Student: Which surface does this 65-residue minibinder cover on its target, an ArnR1-like winged helix-turn-helix domain protein from Sulfolobales?

Target: MVKCSIEILNAILVAVYDATNGSLSAHVPLEAILRRFPGHLRGDVRRCVKELIKRGLLTLHPTRGSTTYQLTQRGLECATRLIKGEISSIEECY

Starting binder: QPLSPLEAFRARKRRMKRIFRRQFNPILVKNGQPPLAPGPEGDAQLDAMQPDDDEEEEAKLLAQQ

This is the structural model for those sequences.
Amino acid sequence: MVKCSIEILNAILVAVYDATNGSLSAHVPLEAILRRFPGHLRGDVRRCVKELIKRGLLTLHPTRGSTTYQLTQRGLECATRLIKGEISSIEECY
Amino acid sequence: QPLSPLEAFRARKRRMKRIFRRQFNPILVKNGQPPLAPGPEGDAQLDAMQPDDDEEEEAKLLAQQ
């Protein structure tokens, strides 16, 4: 069953925050996200990054030949709260 | 009293490792694996999972000193 656990979604959001250095103007390829995870989790990460887009925490920044990922304003606020320990899960970002 | 850019980068990476460990541990446990060790042992385990993350940026900052 290819469900996106909340734990993987939390980890992906923090990984994008790390890869972009918390910048809303930075956009990163999927590889930058994937290399922050061990190889056996990367299939789940690849599938589940899309869920963060659906939740409005990430957005796509298409380029010729590749797709890149970017924090939305909500995604940055959510990641910052997670990182500061103010919340324990992206489910609290409403 | 302000940190240099390199010191700030290294402090940020140390903080991010602790945060990633907290995010990874529930995933590992759900997969039937032990959580990462606390302290430096867990940091080393995490480094093995993330060998290439910001090495290039650190090299740039070091070269600027």

Tutor: A mostly helical face, with nonpolar A11, V14, F37 and I83 bordered by charged E7, D18, R35 and R36. Every structure and binding effect here is computed, not measured. Each mutant is compared with the template, the best design so far, and substitutions are always the binder's.

Student: Binder P26 and I27 both touch target E7, and I27 also reaches I8 and L41. Is P26→H/I27→K a gain, loss or wash?

Tutor: A predicted loss, with no reliable pose. Lysine may bring charge into a greasy spot, though histidine could share the blame.

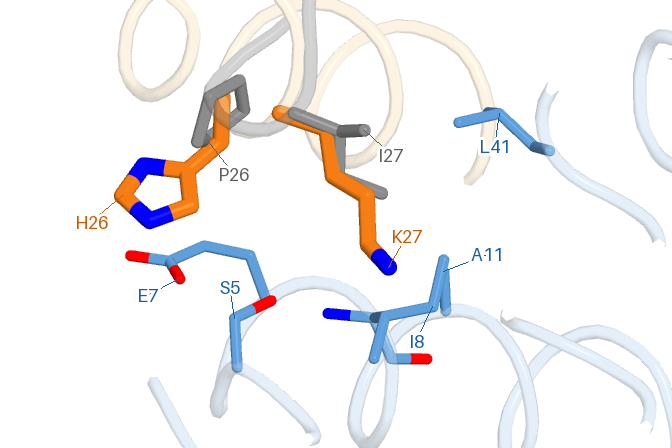
P26→H/I27→K overlaid on the template's pose near target E7, I8 and L41, with old side chains gray, new ones orange and target residues blue. The close-ups each come from a single predicted structure, whose polar contacts are dashed; the text follows the consensus of the predictions, so the two can differ.

Student: F20 lies against target V14, A15, D18 and R36, while D52 grazes R35. Is F20→N/D52→S tighter or looser?

Tutor: Looser, by prediction, and its placement is uncertain. Small, polar asparagine probably cannot replace the ring's broad contact.

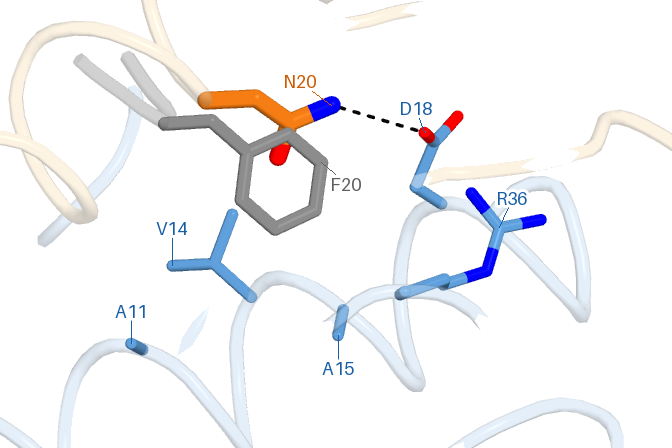
F20→N near target V14, A15, D18 and R36.

Student: Would I27→V/D52→E, at the contacts with target I8 and R35, disrupt binding?

Tutor: No, modelled binding looks undisturbed, and the template stays. Valine keeps E7 and I8 but loses L41, while glutamate forms a salt bridge with R35. These shifts and others may cancel.

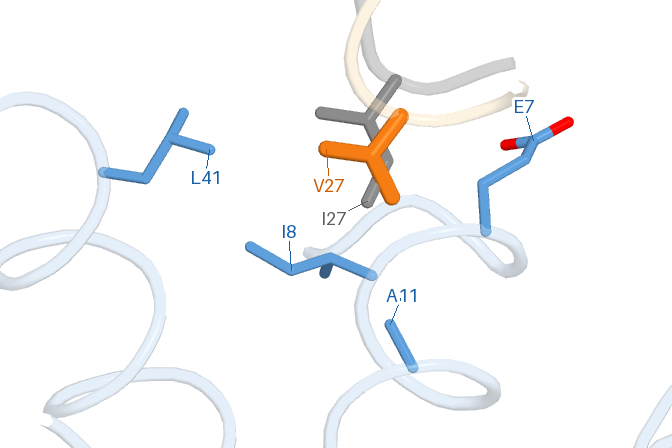
I27→V near target E7, I8 and L41.

Student: M16 rests on target Y17 and D18, and D54 pairs with R36 near D18. Would M16→D/D54→E beat the template?

Tutor: Probably not; it falls far short, with no dependable pose. Aspartate at 16 would plausibly repel D18.

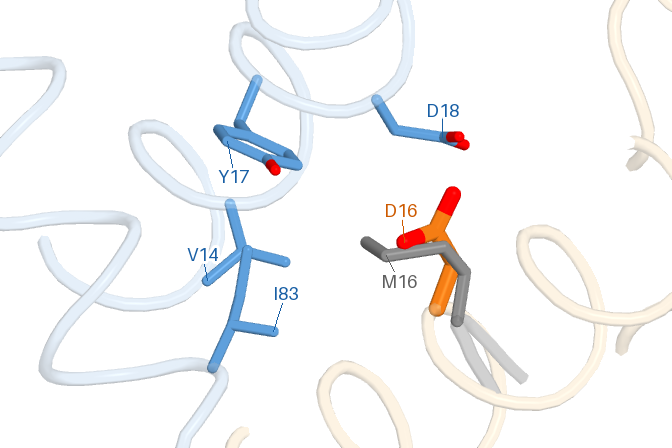
M16→D overlaid on the template's pose near target Y17 and D18.

Student: I19 touches target I83, and Q23 touches A11 and V14. What is the verdict on I19→F/Q23→V?

Tutor: A predicted gain, making this the template. F19 keeps I83, V23 adds N10, and binder F24 picks up A11. Valine may suit this nonpolar patch better than glutamine, but the substitutions come together.

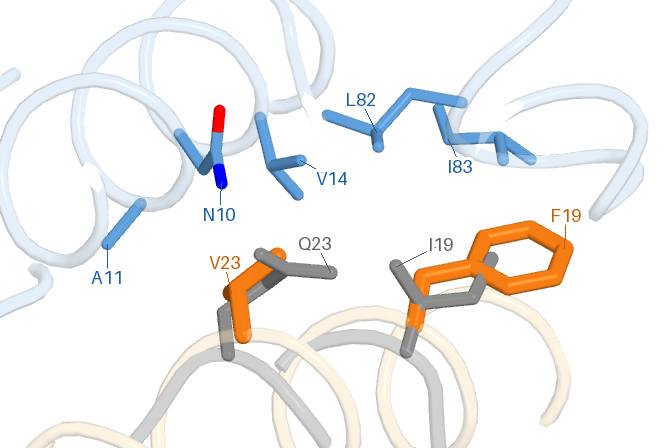
I19→F/Q23→V near target N10, A11, V14 and I83.

Student: F20 spans target V14 to R36, and R22 hydrogen-bonds to the backbone of L82 and I83. Does F20→I/R22→T tighten or loosen binding?

Tutor: It is predicted to loosen greatly, and no clear pose emerges. Isoleucine lacks the ring's breadth, and threonine is probably too short for those bonds.

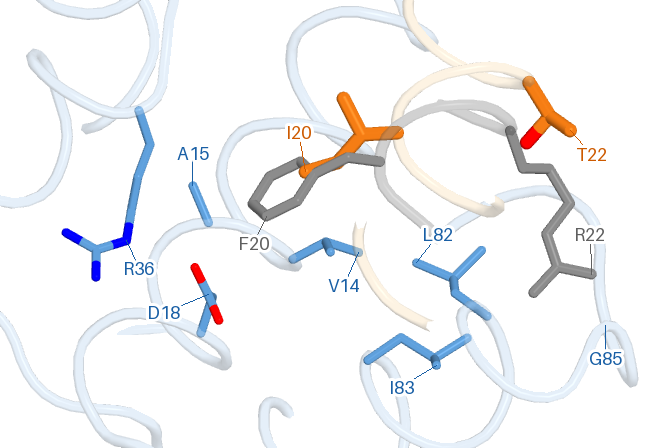
F20→I/R22→T near target V14, R36, L82 and I83.

Student: Is R22→V/I27→K disruptive, changing those backbone bonds and the contact with target I8?

Tutor: Yes, severely in the prediction, which settles on no pose. Valine's side chain cannot hydrogen-bond, and lysine again faces nonpolar neighbours.

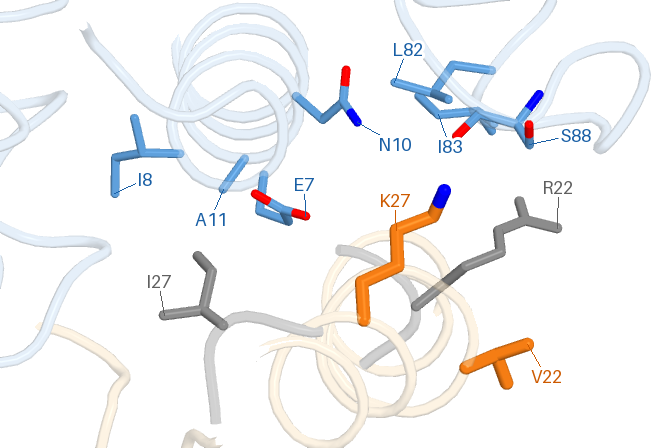
R22→V/I27→K overlaid on the template's pose near target I8, L82 and I83.

Student: K13 forms a salt bridge with target D18, close to R36, and D52 now leans on R35. Could K13→F/D52→E outdo the template?

Tutor: Unlikely; it trails badly, without a credible pose. D52→E was tolerated in an earlier pairing, so suspicion falls on losing the charge at 13.

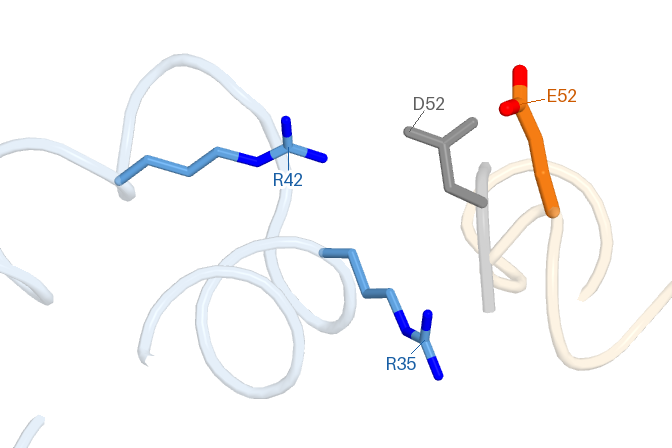
D52→E near target R35 and R42.

Student: How does K13→Y/M49→F fare, replacing that D18 partner and a methionine against target P38?

Tutor: A large computed loss, its position unresolved. The salt bridge is again impossible, and a rigid ring may crowd P38.

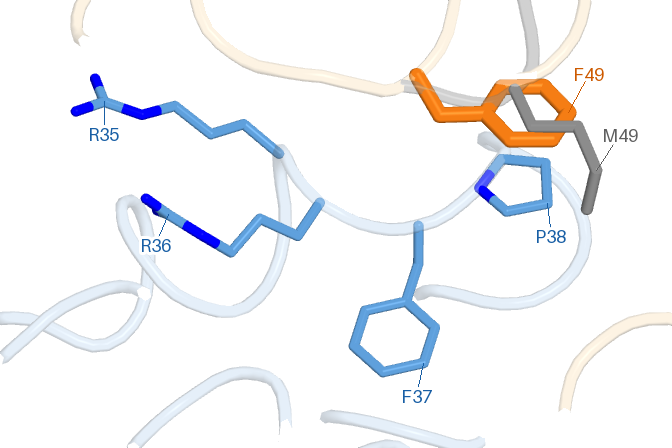
M49→F near target R36, F37 and P38.

Student: F19 sits on target I83, and M49 on P38. Is F19→N/M49→Q stronger or weaker?

Tutor: Neither; predicted affinity about matches the template, which stays. N19 still meets I83, and Q49 just brushes R36 and P38. Apparently neither position strictly needs a hydrophobic residue.

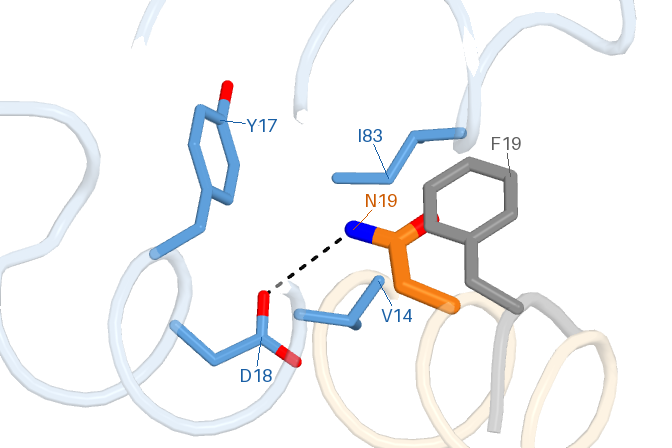
F19→N near target V14 and I83.

Student: V23 contacts target N10, A11 and V14, while P51 skims R35 and R42. Would V23→I/P51→E hurt?

Tutor: Yes, modelled binding suffers. E51 hydrogen-bonds to R35 through its backbone, but I23 loses V14, and binder R22 loses its bond to I83. The larger side chain may nudge the helix aside.

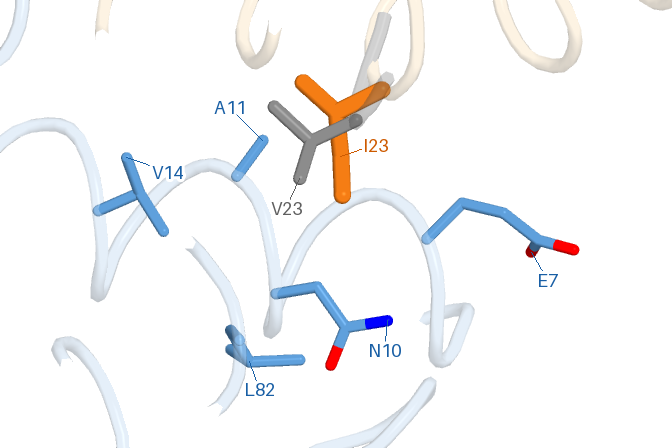
V23→I near target N10, A11 and V14.

Student: Would V23→W/D54→E come out ahead, altering that same patch and the salt bridge to target R36?

Tutor: Probably far behind, with no trustworthy pose. Tryptophan may be too bulky, though D54→E also appeared in an earlier large loss.

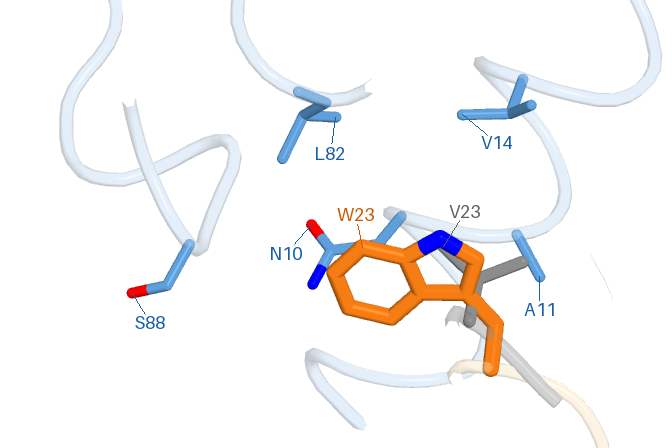
V23→W near target N10, A11, V14 and L82.

Student: F24 nestles against target A11 and F37, and K30 pairs with E7. Does F24→W/K30→R gain or lose?

Tutor: It loses heavily in the prediction and cannot be placed reliably. Arginine keeps the charge, so the larger ring is the likelier cause.

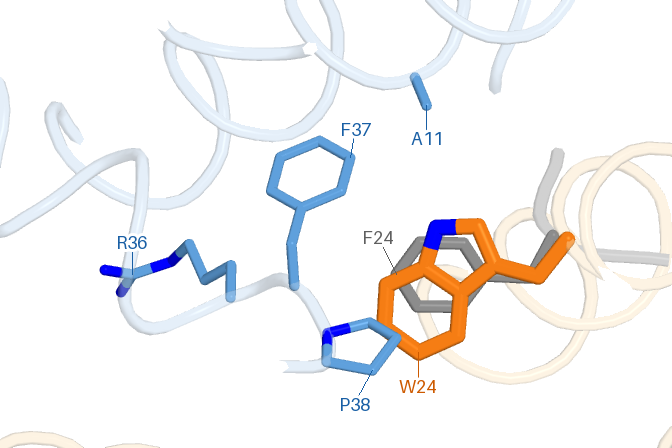
F24→W near target A11, F37 and P38.

Student: R22 bonds to the target's backbone, and D52 touches R35. Is R22→Y/D52→Y a tighter or looser binder?

Tutor: Much looser, as computed, with no convincing pose. Every replacement of R22 accompanies a large loss, suggesting its bonds matter, though none comes alone.

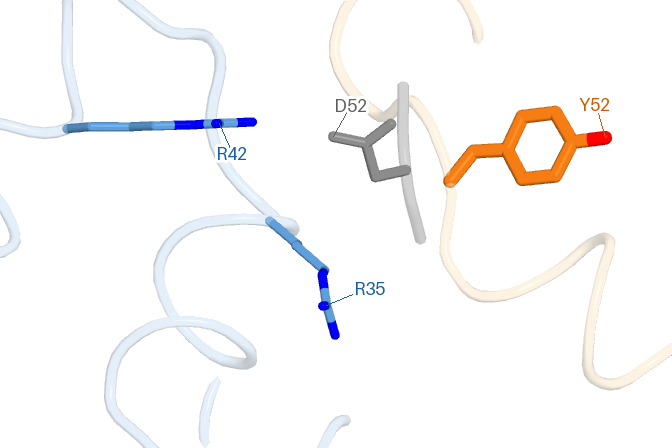
D52→Y overlaid on the template's pose near target R35 and R42.

Student: F19 touches target I83, and D54 lies between R36 and D18. Would F19→I/D54→H disturb binding?

Tutor: No, predicted binding improves, and this becomes the template. The restored I19 reaches V14 as well as I83. H54 hydrogen-bonds to R36 and removes a negative charge near D18. Either change could be responsible.

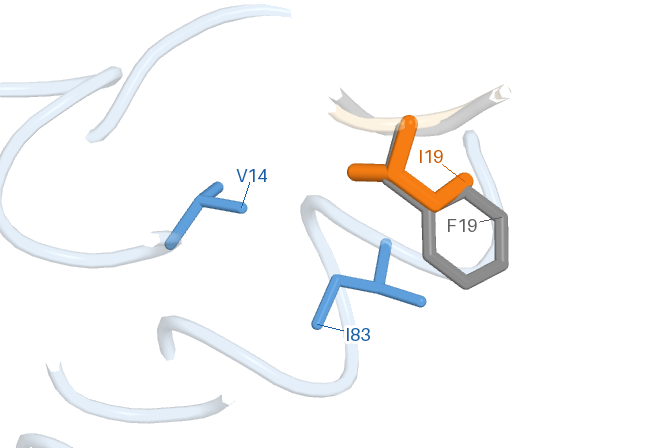
F19→I near target V14 and I83.

Student: P51 grazes target R35 and R42, and D53 rests on R35. Would P51→M/D53→E surpass the template?

Tutor: Probably not; it falls short. M51 makes no lasting contact, while E53 forms salt bridges with R35 and R36. The contacts don't explain the decline.

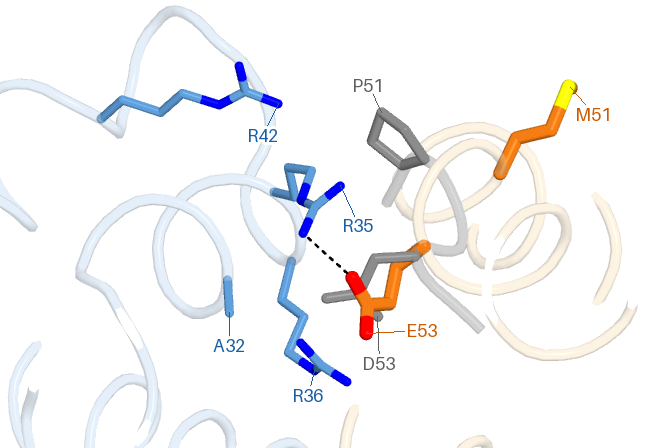
P51→M/D53→E near target R35, R36 and R42.

Student: With K13 paired to target D18 and P51 at the rim by R35, is K13→R/P51→F a gain, loss or wash?

Tutor: A predicted gain, and the new template. R13 keeps the salt bridge, and F51 hardly meets R35. Binder V23 adds N10 and L82, while F20 trades V14, A15 and D18 for F37. The helix may seat better, though neither substitution is isolated.

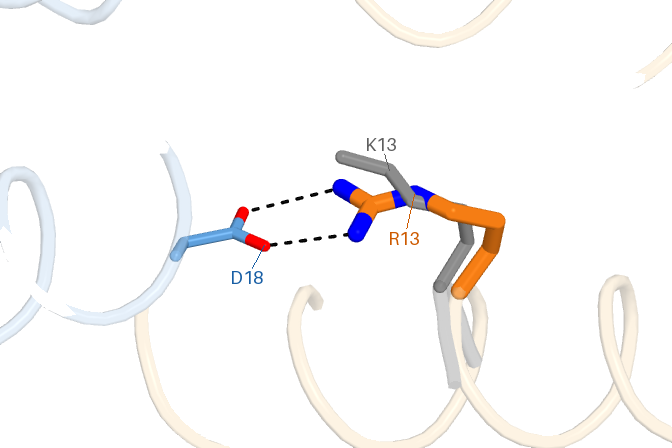
K13→R near target D18.

Student: R13 pairs with target D18, and V23 touches N10, A11, V14 and L82. Which way does R13→K/V23→W move affinity?

Tutor: Toward looser, in the model. W23 reaches S88 and hydrogen-bonds to the L82 backbone but leaves A11. K13 misses D18, and binder R12 loses its bond to N21. Lysine reached D18 before, so tryptophan may be displacing the helix.

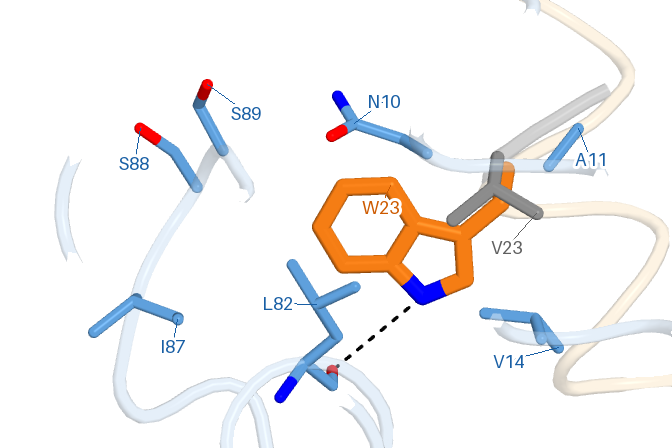
V23→W near target N10, V14, L82 and S88.

Student: Which design is best overall?

Tutor: The one carrying K13→R/Q23→V/P51→F/D54→H, with a confident interface and far better predicted binding than the start.

Final binder: QPLSPLEAFRARRRRMKRIFRRVFNPILVKNGQPPLAPGPEGDAQLDAMQFDDHEEEEAKLLAQQ

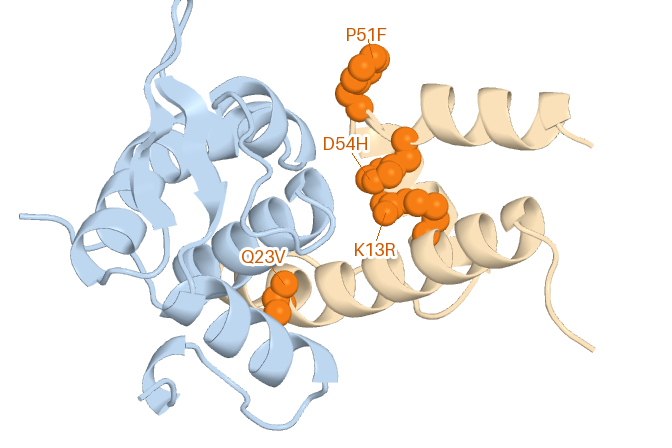
The final complex, target pale blue and binder pale orange, with side chains that differ from the start as orange spheres.

Student: What does this target want from a binder?

Tutor: The predictions favor a nonpolar face on the first helix: M16 on target Y17, compact V23 on A11 and V14, F20 and F24 on F37, and isoleucine or valine at 27 on I8. Around it, they favor R12 at target N21, a positive residue at 13 for D18, R22 for the L82 and I83 backbone, and K30 for E7. Binder D53 pairs with R35 and R36, while 19 and 49 seem tolerant.

With the caution that substitutions come in pairs, the predictions argue against acids near target D18 and, in the binder, aromatics at 13, lysine at 27, anything larger at 23 or 24, and replacing F20 or R22.